# Design review: a helical minibinder against a RelE/ParE family toxin

The starting design was a 64-residue minibinder that laid two helices against a type II toxin-antitoxin system RelE/ParE family toxin from Alphaproteobacteria.

Target sequence: MKRYEVRLHPRVADDFRAIERSMKPHAGAATTKLILRELRQATFALADTPHRGTVRNELFSGLRVIGAGLRGSIAFSVDDAQGEVFVHIVSYGGFDWEARVRDRRRH

Starting binder sequence: MLEELKKNLKNVKKDLNDQIEKFKKHYKKNGGKITDEGRQILSNIRDIKIVIEKLKIKIAEESQ

Folding the sequences together gives this model.
Amino acid sequence: MKRYEVRLHPRVADDFRAIERSMKPHAGAATTKLILRELRQATFALADTPHRGTVRNELFSGLRVIGAGLRGSIAFSVDDAQGEVFVHIVSYGGFDWEARVRDRRRH
Amino acid sequence: MLEELKKNLKNVKKDLNDQIEKFKKHYKKNGGKITDEGRQILSNIRDIKIVIEKLKIKIAEESQ
Repeated sequence: MKRYEVRLHPRVADDFRAIERSMKPHAGAATTKLILRELRQATFALADTPHRGTVRNELFSGLRVIGAGLRGSIAFSVDDAQGEVFVHIVSYGGFDWEARVRDRRRH
Repeated sequence: MLEELKKNLKNVKKDLNDQIEKFKKHYKKNGGKITDEGRQILSNIRDIKIVIEKLKIKIAEESQ
């Protein structure tokens, strides 16, 4: 009963691709690969620790945010009745994700 | 595991050296002035150095 199912908003795959595209020319392929690996690991580790992070109800009710690695942010919601974590956005650099997270709600 | 970490460190150090050379070229091209692009390169360098330090810590942990 401790392990939640992690579900991703459909556009989170786009988030990872955008981060890779923006980072690789500047940080290099090896560095980018390690940063992305760390972001993926942190995203799916929420299955074991779903109630981590800072609650950001002012953005929308029930939103939680964790930091990941150097500059990563993962914004998610927890459904305790279903045992699920829903990941709305993954961001690197902290840039503009707060403005967009309302468009990433489940339903 | 230790061998993979050391390989990663070598490759990230190459990424660092590439950015340092990019900065030197930018600085020379711009007559010793630092532009917005120059500041971005310096920011990249700082981030890569942190990744290197994390790898060094992990390597030390695996060597115990």

On the binder's first helix, E4 formed a salt bridge with target R37, while N8 and V12 rested on target L34 and A30, respectively. Binder D15 sat against target G28 and hydrogen-bonded to A30 and T31, and binder Q19 bonded to the backbone of target H26.

On the second helix, binder N44 met target H26, and binder I48, V51 and L55 covered target A27, I35 and L34, respectively. Binder D47 and I50 leaned on target loop residue L70, whose neighbour R71 paired with binder D47 but also lay near the like charge of binder R46. Binder K54 formed a salt bridge with target E38.

All structures and effects described here were computed from predictions of the interface, not measured. Each variant was made from the incumbent, the best design up to that point.

## D15→Q + N44→D

The predicted effect was negative, and the starting design stayed. The binder adopted a different pose, with Q15 against target V55 and D44 engaging target R52 and G53. Losing the hydrogen bonds of binder D15 may have released the original pose, though the new charge at position 44 could also have drawn the binder away.

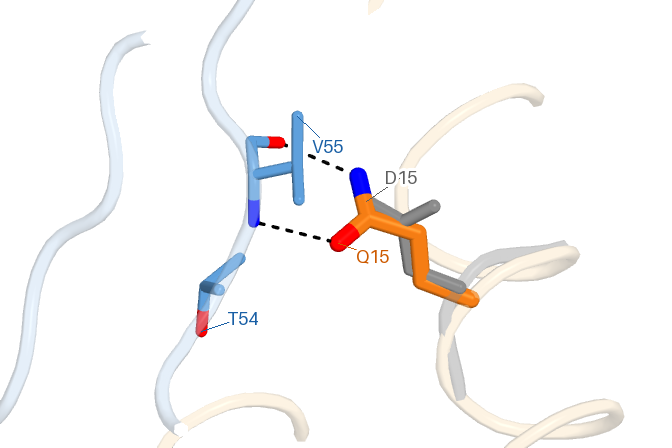
D15→Q near target T54 and V55, with the old binder laid onto the new pose, the old side chain gray, the new one orange and target residues blue. Here and below, any dashes link polar atoms that lie close in one sampled model; some don't hold up in repeat predictions, and the text doesn't count them.

## V12→H

This substitution had a strongly negative predicted effect and was dropped. Binder V12 had rested on target A30, and with histidine there the binder could not be placed reliably. A larger, more polar ring probably did not fit so close to the target helix.

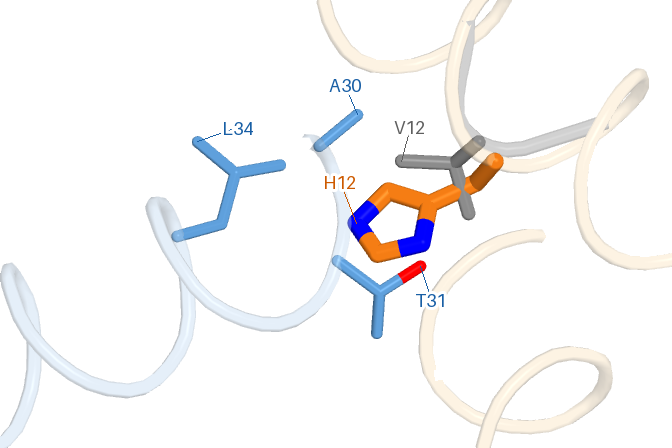
V12→H beside target A30, T31 and L34, with the variant laid onto the earlier design's pose.

## K54→V + L55→E

The predicted effect was again strongly negative, leaving the incumbent in place. No dependable pose emerged. Valine could not replace the lysine's salt bridge to target E38, and glutamate put a charge where leucine had covered the hydrophobic target L34. Either could have been responsible.

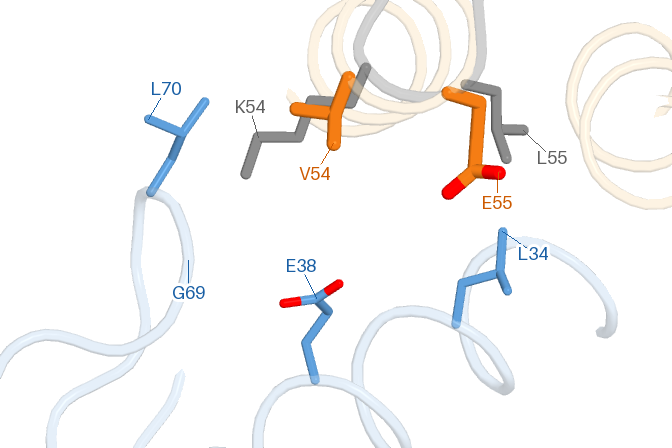
K54→V + L55→E with target L34, E38, G69 and L70.

## N8→D + Q19→R

With a positive predicted effect, this variant became the incumbent. Binder D8 kept the asparagine's contact with target L34 and added a salt bridge to R37. At binder position 19, the hydrogen bond moved from the backbone of target H26 to that of P25. The new charge pair was a plausible source of the gain, but neither substitution was tested alone.

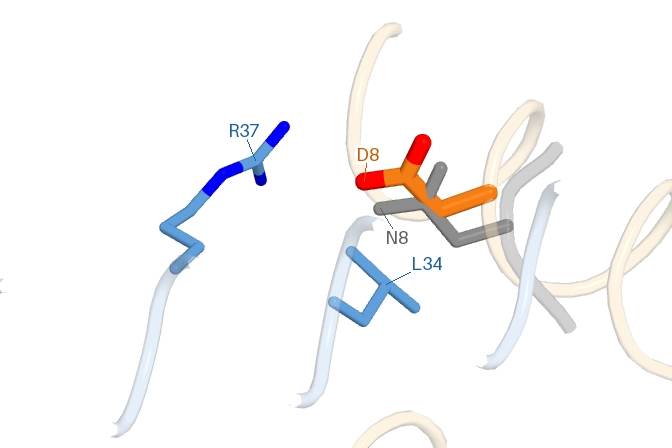
N8→D beside target L34 and R37.

## N44→V

The predicted effect was positive, and valine was carried forward. Where asparagine had met only target H26, binder V44 also reached A27. Nonpolar packing here apparently outweighed the loss of binder R19's hydrogen bond to target P25 and of binder I48's contact with target A27.

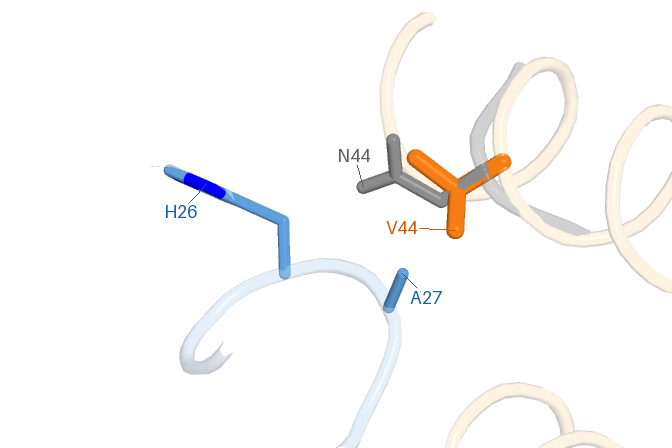
N44→V beside target H26 and A27.

## N11→D

This variant was predicted to be about neutral and was not adopted. Both asparagine and aspartate only grazed target A30, suggesting that this first-helix position lay too near the rim for the added charge to matter.

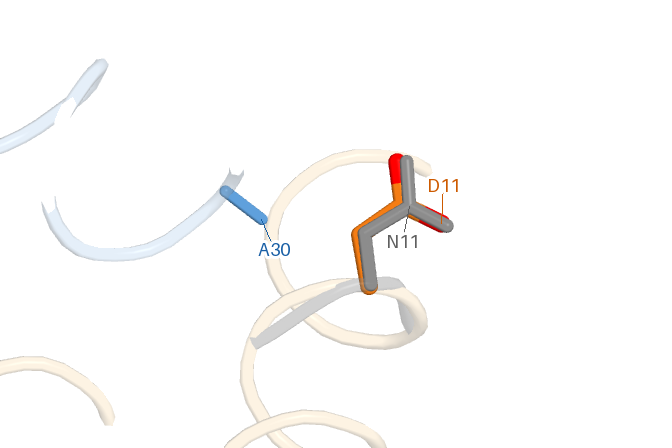
N11→D next to target A30.

## D8→W + V44→W

The two tryptophans had a positive predicted effect and entered the incumbent together. Binder D8 had by then formed salt bridges with target K33 and R37; W8 gave these up and lay across A30, K33 and L34. Binder W44 kept the valine's contacts with target H26 and A27 and extended to M23 and I35.

Elsewhere, binder D15 settled against target T31, binder I48 regained target A27, and binder K58 replaced K54 as the partner of target E38. Binder V12 lost its packing. Broader nonpolar burial likely more than repaid the lost charge pairs.

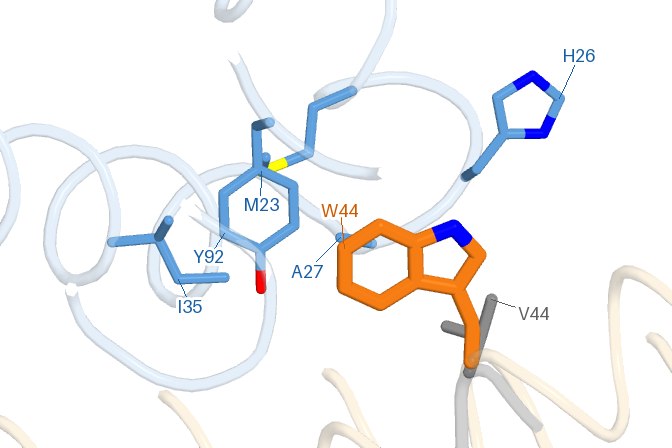
V44→W among target M23, H26, A27, I35 and Y92.

## W8→D + W44→D

The predicted effect was strongly negative, so both tryptophans stayed. Binder D8 recovered its salt bridges with target K33 and R37, while binder D44 hydrogen-bonded to target H26 but lost M23, A27 and I35. Since D8 had served in earlier incumbents, a short, charged residue at position 44 was the likelier main cause.

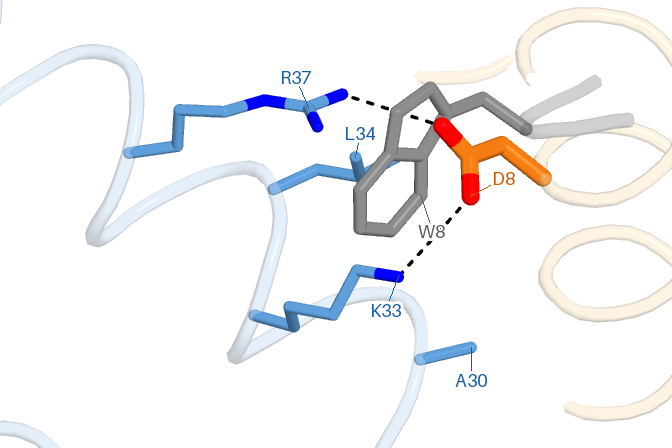
W8→D with target A30, K33, L34 and R37.

## D15→M

Methionine was rejected, with a strongly negative predicted effect. Binder D15 had hydrogen-bonded to the backbone of target A30 and T31 and to the T31 side chain; without it, the binder's placement became uncertain. Backbone amides at the start of a helix are free to donate hydrogen bonds, so the aspartate probably capped the target helix, which methionine cannot do in the same way.

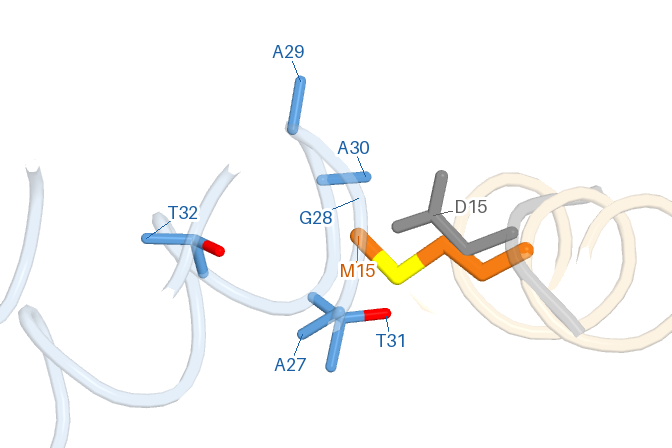
D15→M near target A27 through T32, with the variant laid onto the earlier design's pose.

## E4→Q + N11→V

This pair came out strongly negative in the prediction and was discarded. Binder V11 sat more firmly on target A30 than asparagine had, but binder Q4 lost the salt bridge to target R37 and found no lasting partner. Binder W44 and K58 also lost target I35 and E38, respectively, hinting that changes on the first helix had shifted the second.

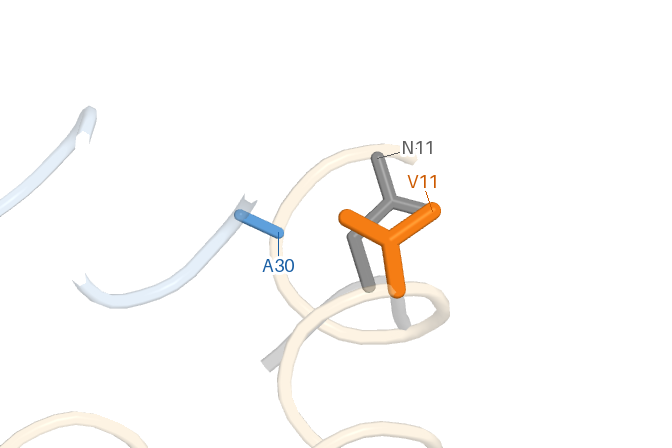
N11→V next to target A30.

## E4→F + R19→I

The incumbent held, as the predicted effect was strongly negative. Binder F4 made no stable contact in place of the salt bridge to target R37. Binder I19 rested on target H26 but could not supply the arginine's hydrogen bond to its backbone, and binder W44 again lost target I35. New packing by binder V12 and D15 apparently did not compensate.

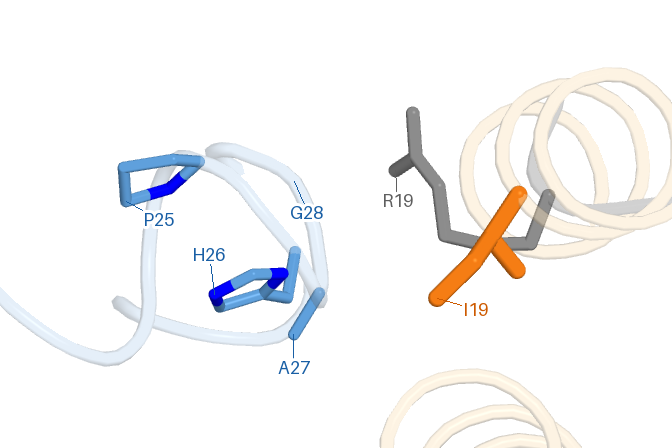
R19→I beside target P25, H26, A27 and G28.

## K54→L + L55→A

A strongly negative predicted effect ruled out this variant. Neither new residue kept a consistent hold on the target. Binder K54 had only brushed target L70, whereas binder L55 had covered target L34, so shortening the leucine was the more evident suspect. Contacts from binder E4 to target R37 and from binder W44 to target I35 also disappeared.

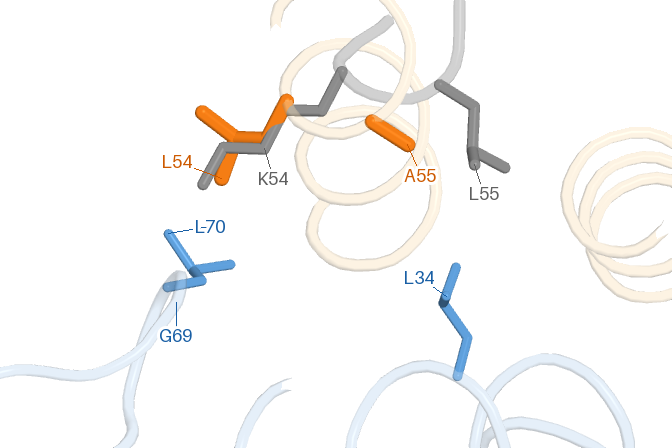
K54→L + L55→A with target L34, G69 and L70.

## L55→F + K58→D

The predicted effect was roughly neutral, and the incumbent was retained. Binder F55 covered target L34 as leucine had, while binder D58 lost the lysine's salt bridge to target E38 and only skimmed R37. Binder W8 gained packing on target R37 as binder E4 lost its bridge to it. Another large hydrophobe thus seemed acceptable at position 55, and neither salt bridge appeared indispensable in this setting.

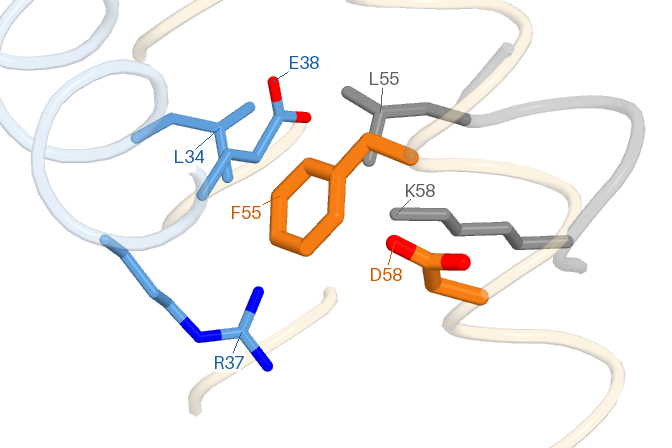
L55→F + K58→D with target L34, R37 and E38.

## D47→W

Here the predicted effect was negative, and aspartate was kept. Binder W47 spread over target A27, T31, I35, L70, R71 and Y92, but gave up the salt bridge to R71. Binder W44 lost target I35, and binder D15 lost its packing on target T31. The new ring may have competed for surface that its neighbours already used well.

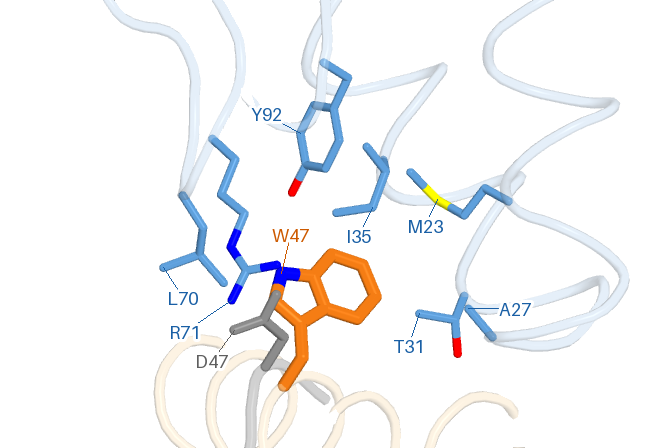
D47→W among target M23, A27, T31, I35, L70, R71 and Y92.

## W44→F + K54→T

The variant was set aside after a strongly negative predicted effect. Binder F44 retained target M23, H26 and A27 but fell short of I35, and binder T54 lost the lysine's faint contact with target L70. The smaller ring may have filled the site less well, although these modest contact changes did not fully explain so large a decline.

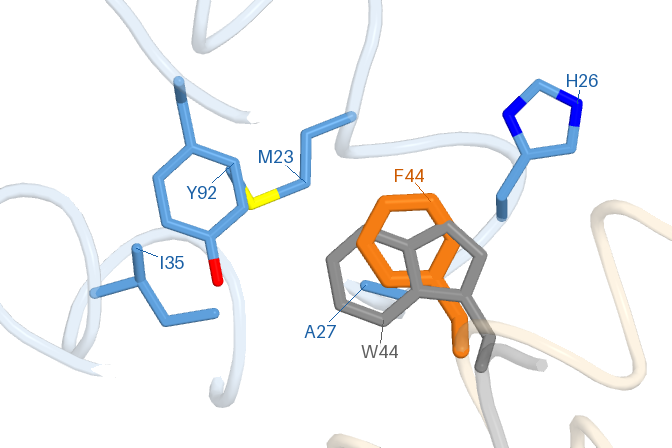
W44→F among target M23, H26, A27, I35 and Y92.

## R19→Q + W44→D

Strongly negative in its predicted effect, this pair was not carried forward. Binder Q19 preserved the hydrogen bond to the backbone of target H26. Binder D44 also bonded to H26 but abandoned target M23, A27 and I35, pointing to the lost tryptophan packing as the probable cause.

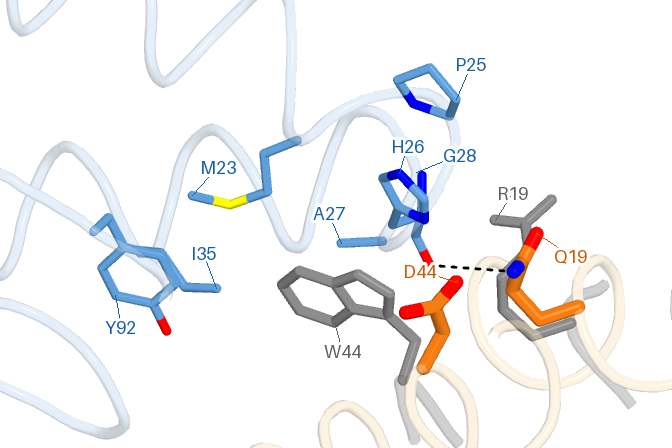
R19→Q + W44→D with target M23, P25, H26, A27, G28, I35 and Y92.

## D15→Y + I50→G

The predicted effect was strongly negative, and the incumbent stood. The binder had no convincing placement. Tyrosine was probably too bulky for the aspartate's niche at the start of the target helix, while glycine removed the side chain that had met target L70 and may have loosened the binder's second helix.

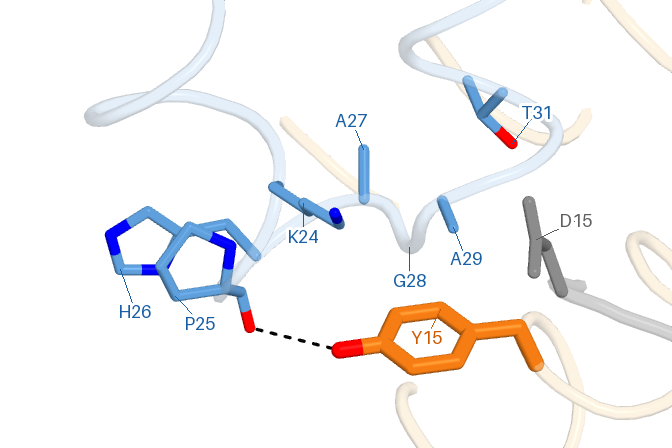
D15→Y near target K24 through A29 and T31.

## W8→Q + W44→Y

These substitutions gave a negative predicted effect and were not kept. Binder Q8 held target L34 but lost A30 and K33. Binder Y44, like phenylalanine, met target M23, H26 and A27 without reaching I35. Reduced coverage at both positions plausibly outweighed gains elsewhere, including a contact from binder Q40 to target H26.

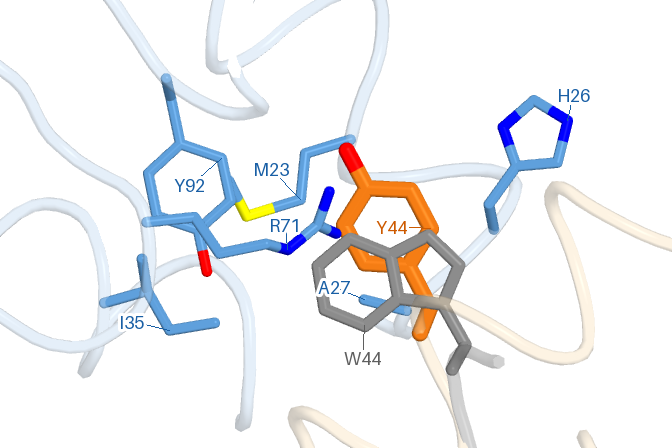
W44→Y among target M23, H26, A27, I35, R71 and Y92.

## N8→W + Q19→R + N44→W

The best design overall carried these three substitutions. Their combined predicted effect relative to the start was strongly positive, and the interface was modelled with confidence.

Final binder sequence: MLEELKKWLKNVKKDLNDRIEKFKKHYKKNGGKITDEGRQILSWIRDIKIVIEKLKIKIAEESQ

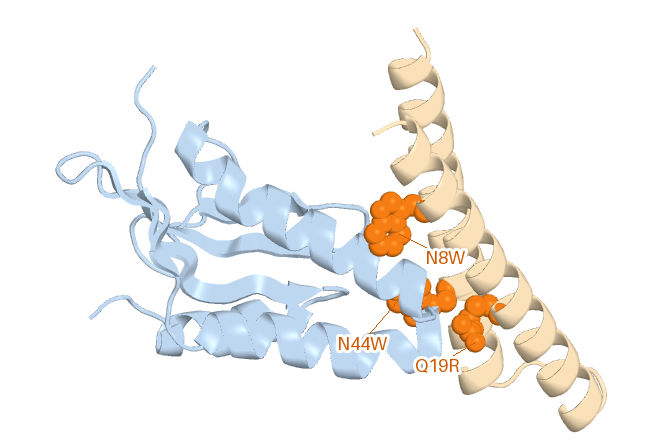
The whole final complex, with the target pale blue, the binder pale orange and the side chains that differ from the start as orange spheres.

## What this target wants from a binder

The predictions favored a precise polar anchor flanked by broad aromatic packing. The anchor was binder D15, hydrogen-bonded to target A30 and T31; every variant that replaced it changed or lost the pose. Binder position 44 did best with tryptophan, the only residue tried there that reached target I35 as well as M23, H26 and A27. Tryptophan also suited binder position 8, over target A30, K33 and L34, though its contribution was never isolated.

Around that core, the predictions favored leucine or phenylalanine at binder position 55 against target L34, and aspartate at binder position 47 beside target R71. The best design also kept binder I48 and I50 on target A27 and L70, and a hydrogen-bond donor at binder position 19. Binder E4 and K54 looked worth retaining, although both were only replaced alongside other substitutions.

The predictions disfavored histidine at binder position 12, bulkier replacements for binder D15, and variants with aspartate at position 44 or a small or charged residue at position 55. Added packing was not enough by itself: variants that gained it while separating binder W44 from target I35 consistently fared worse.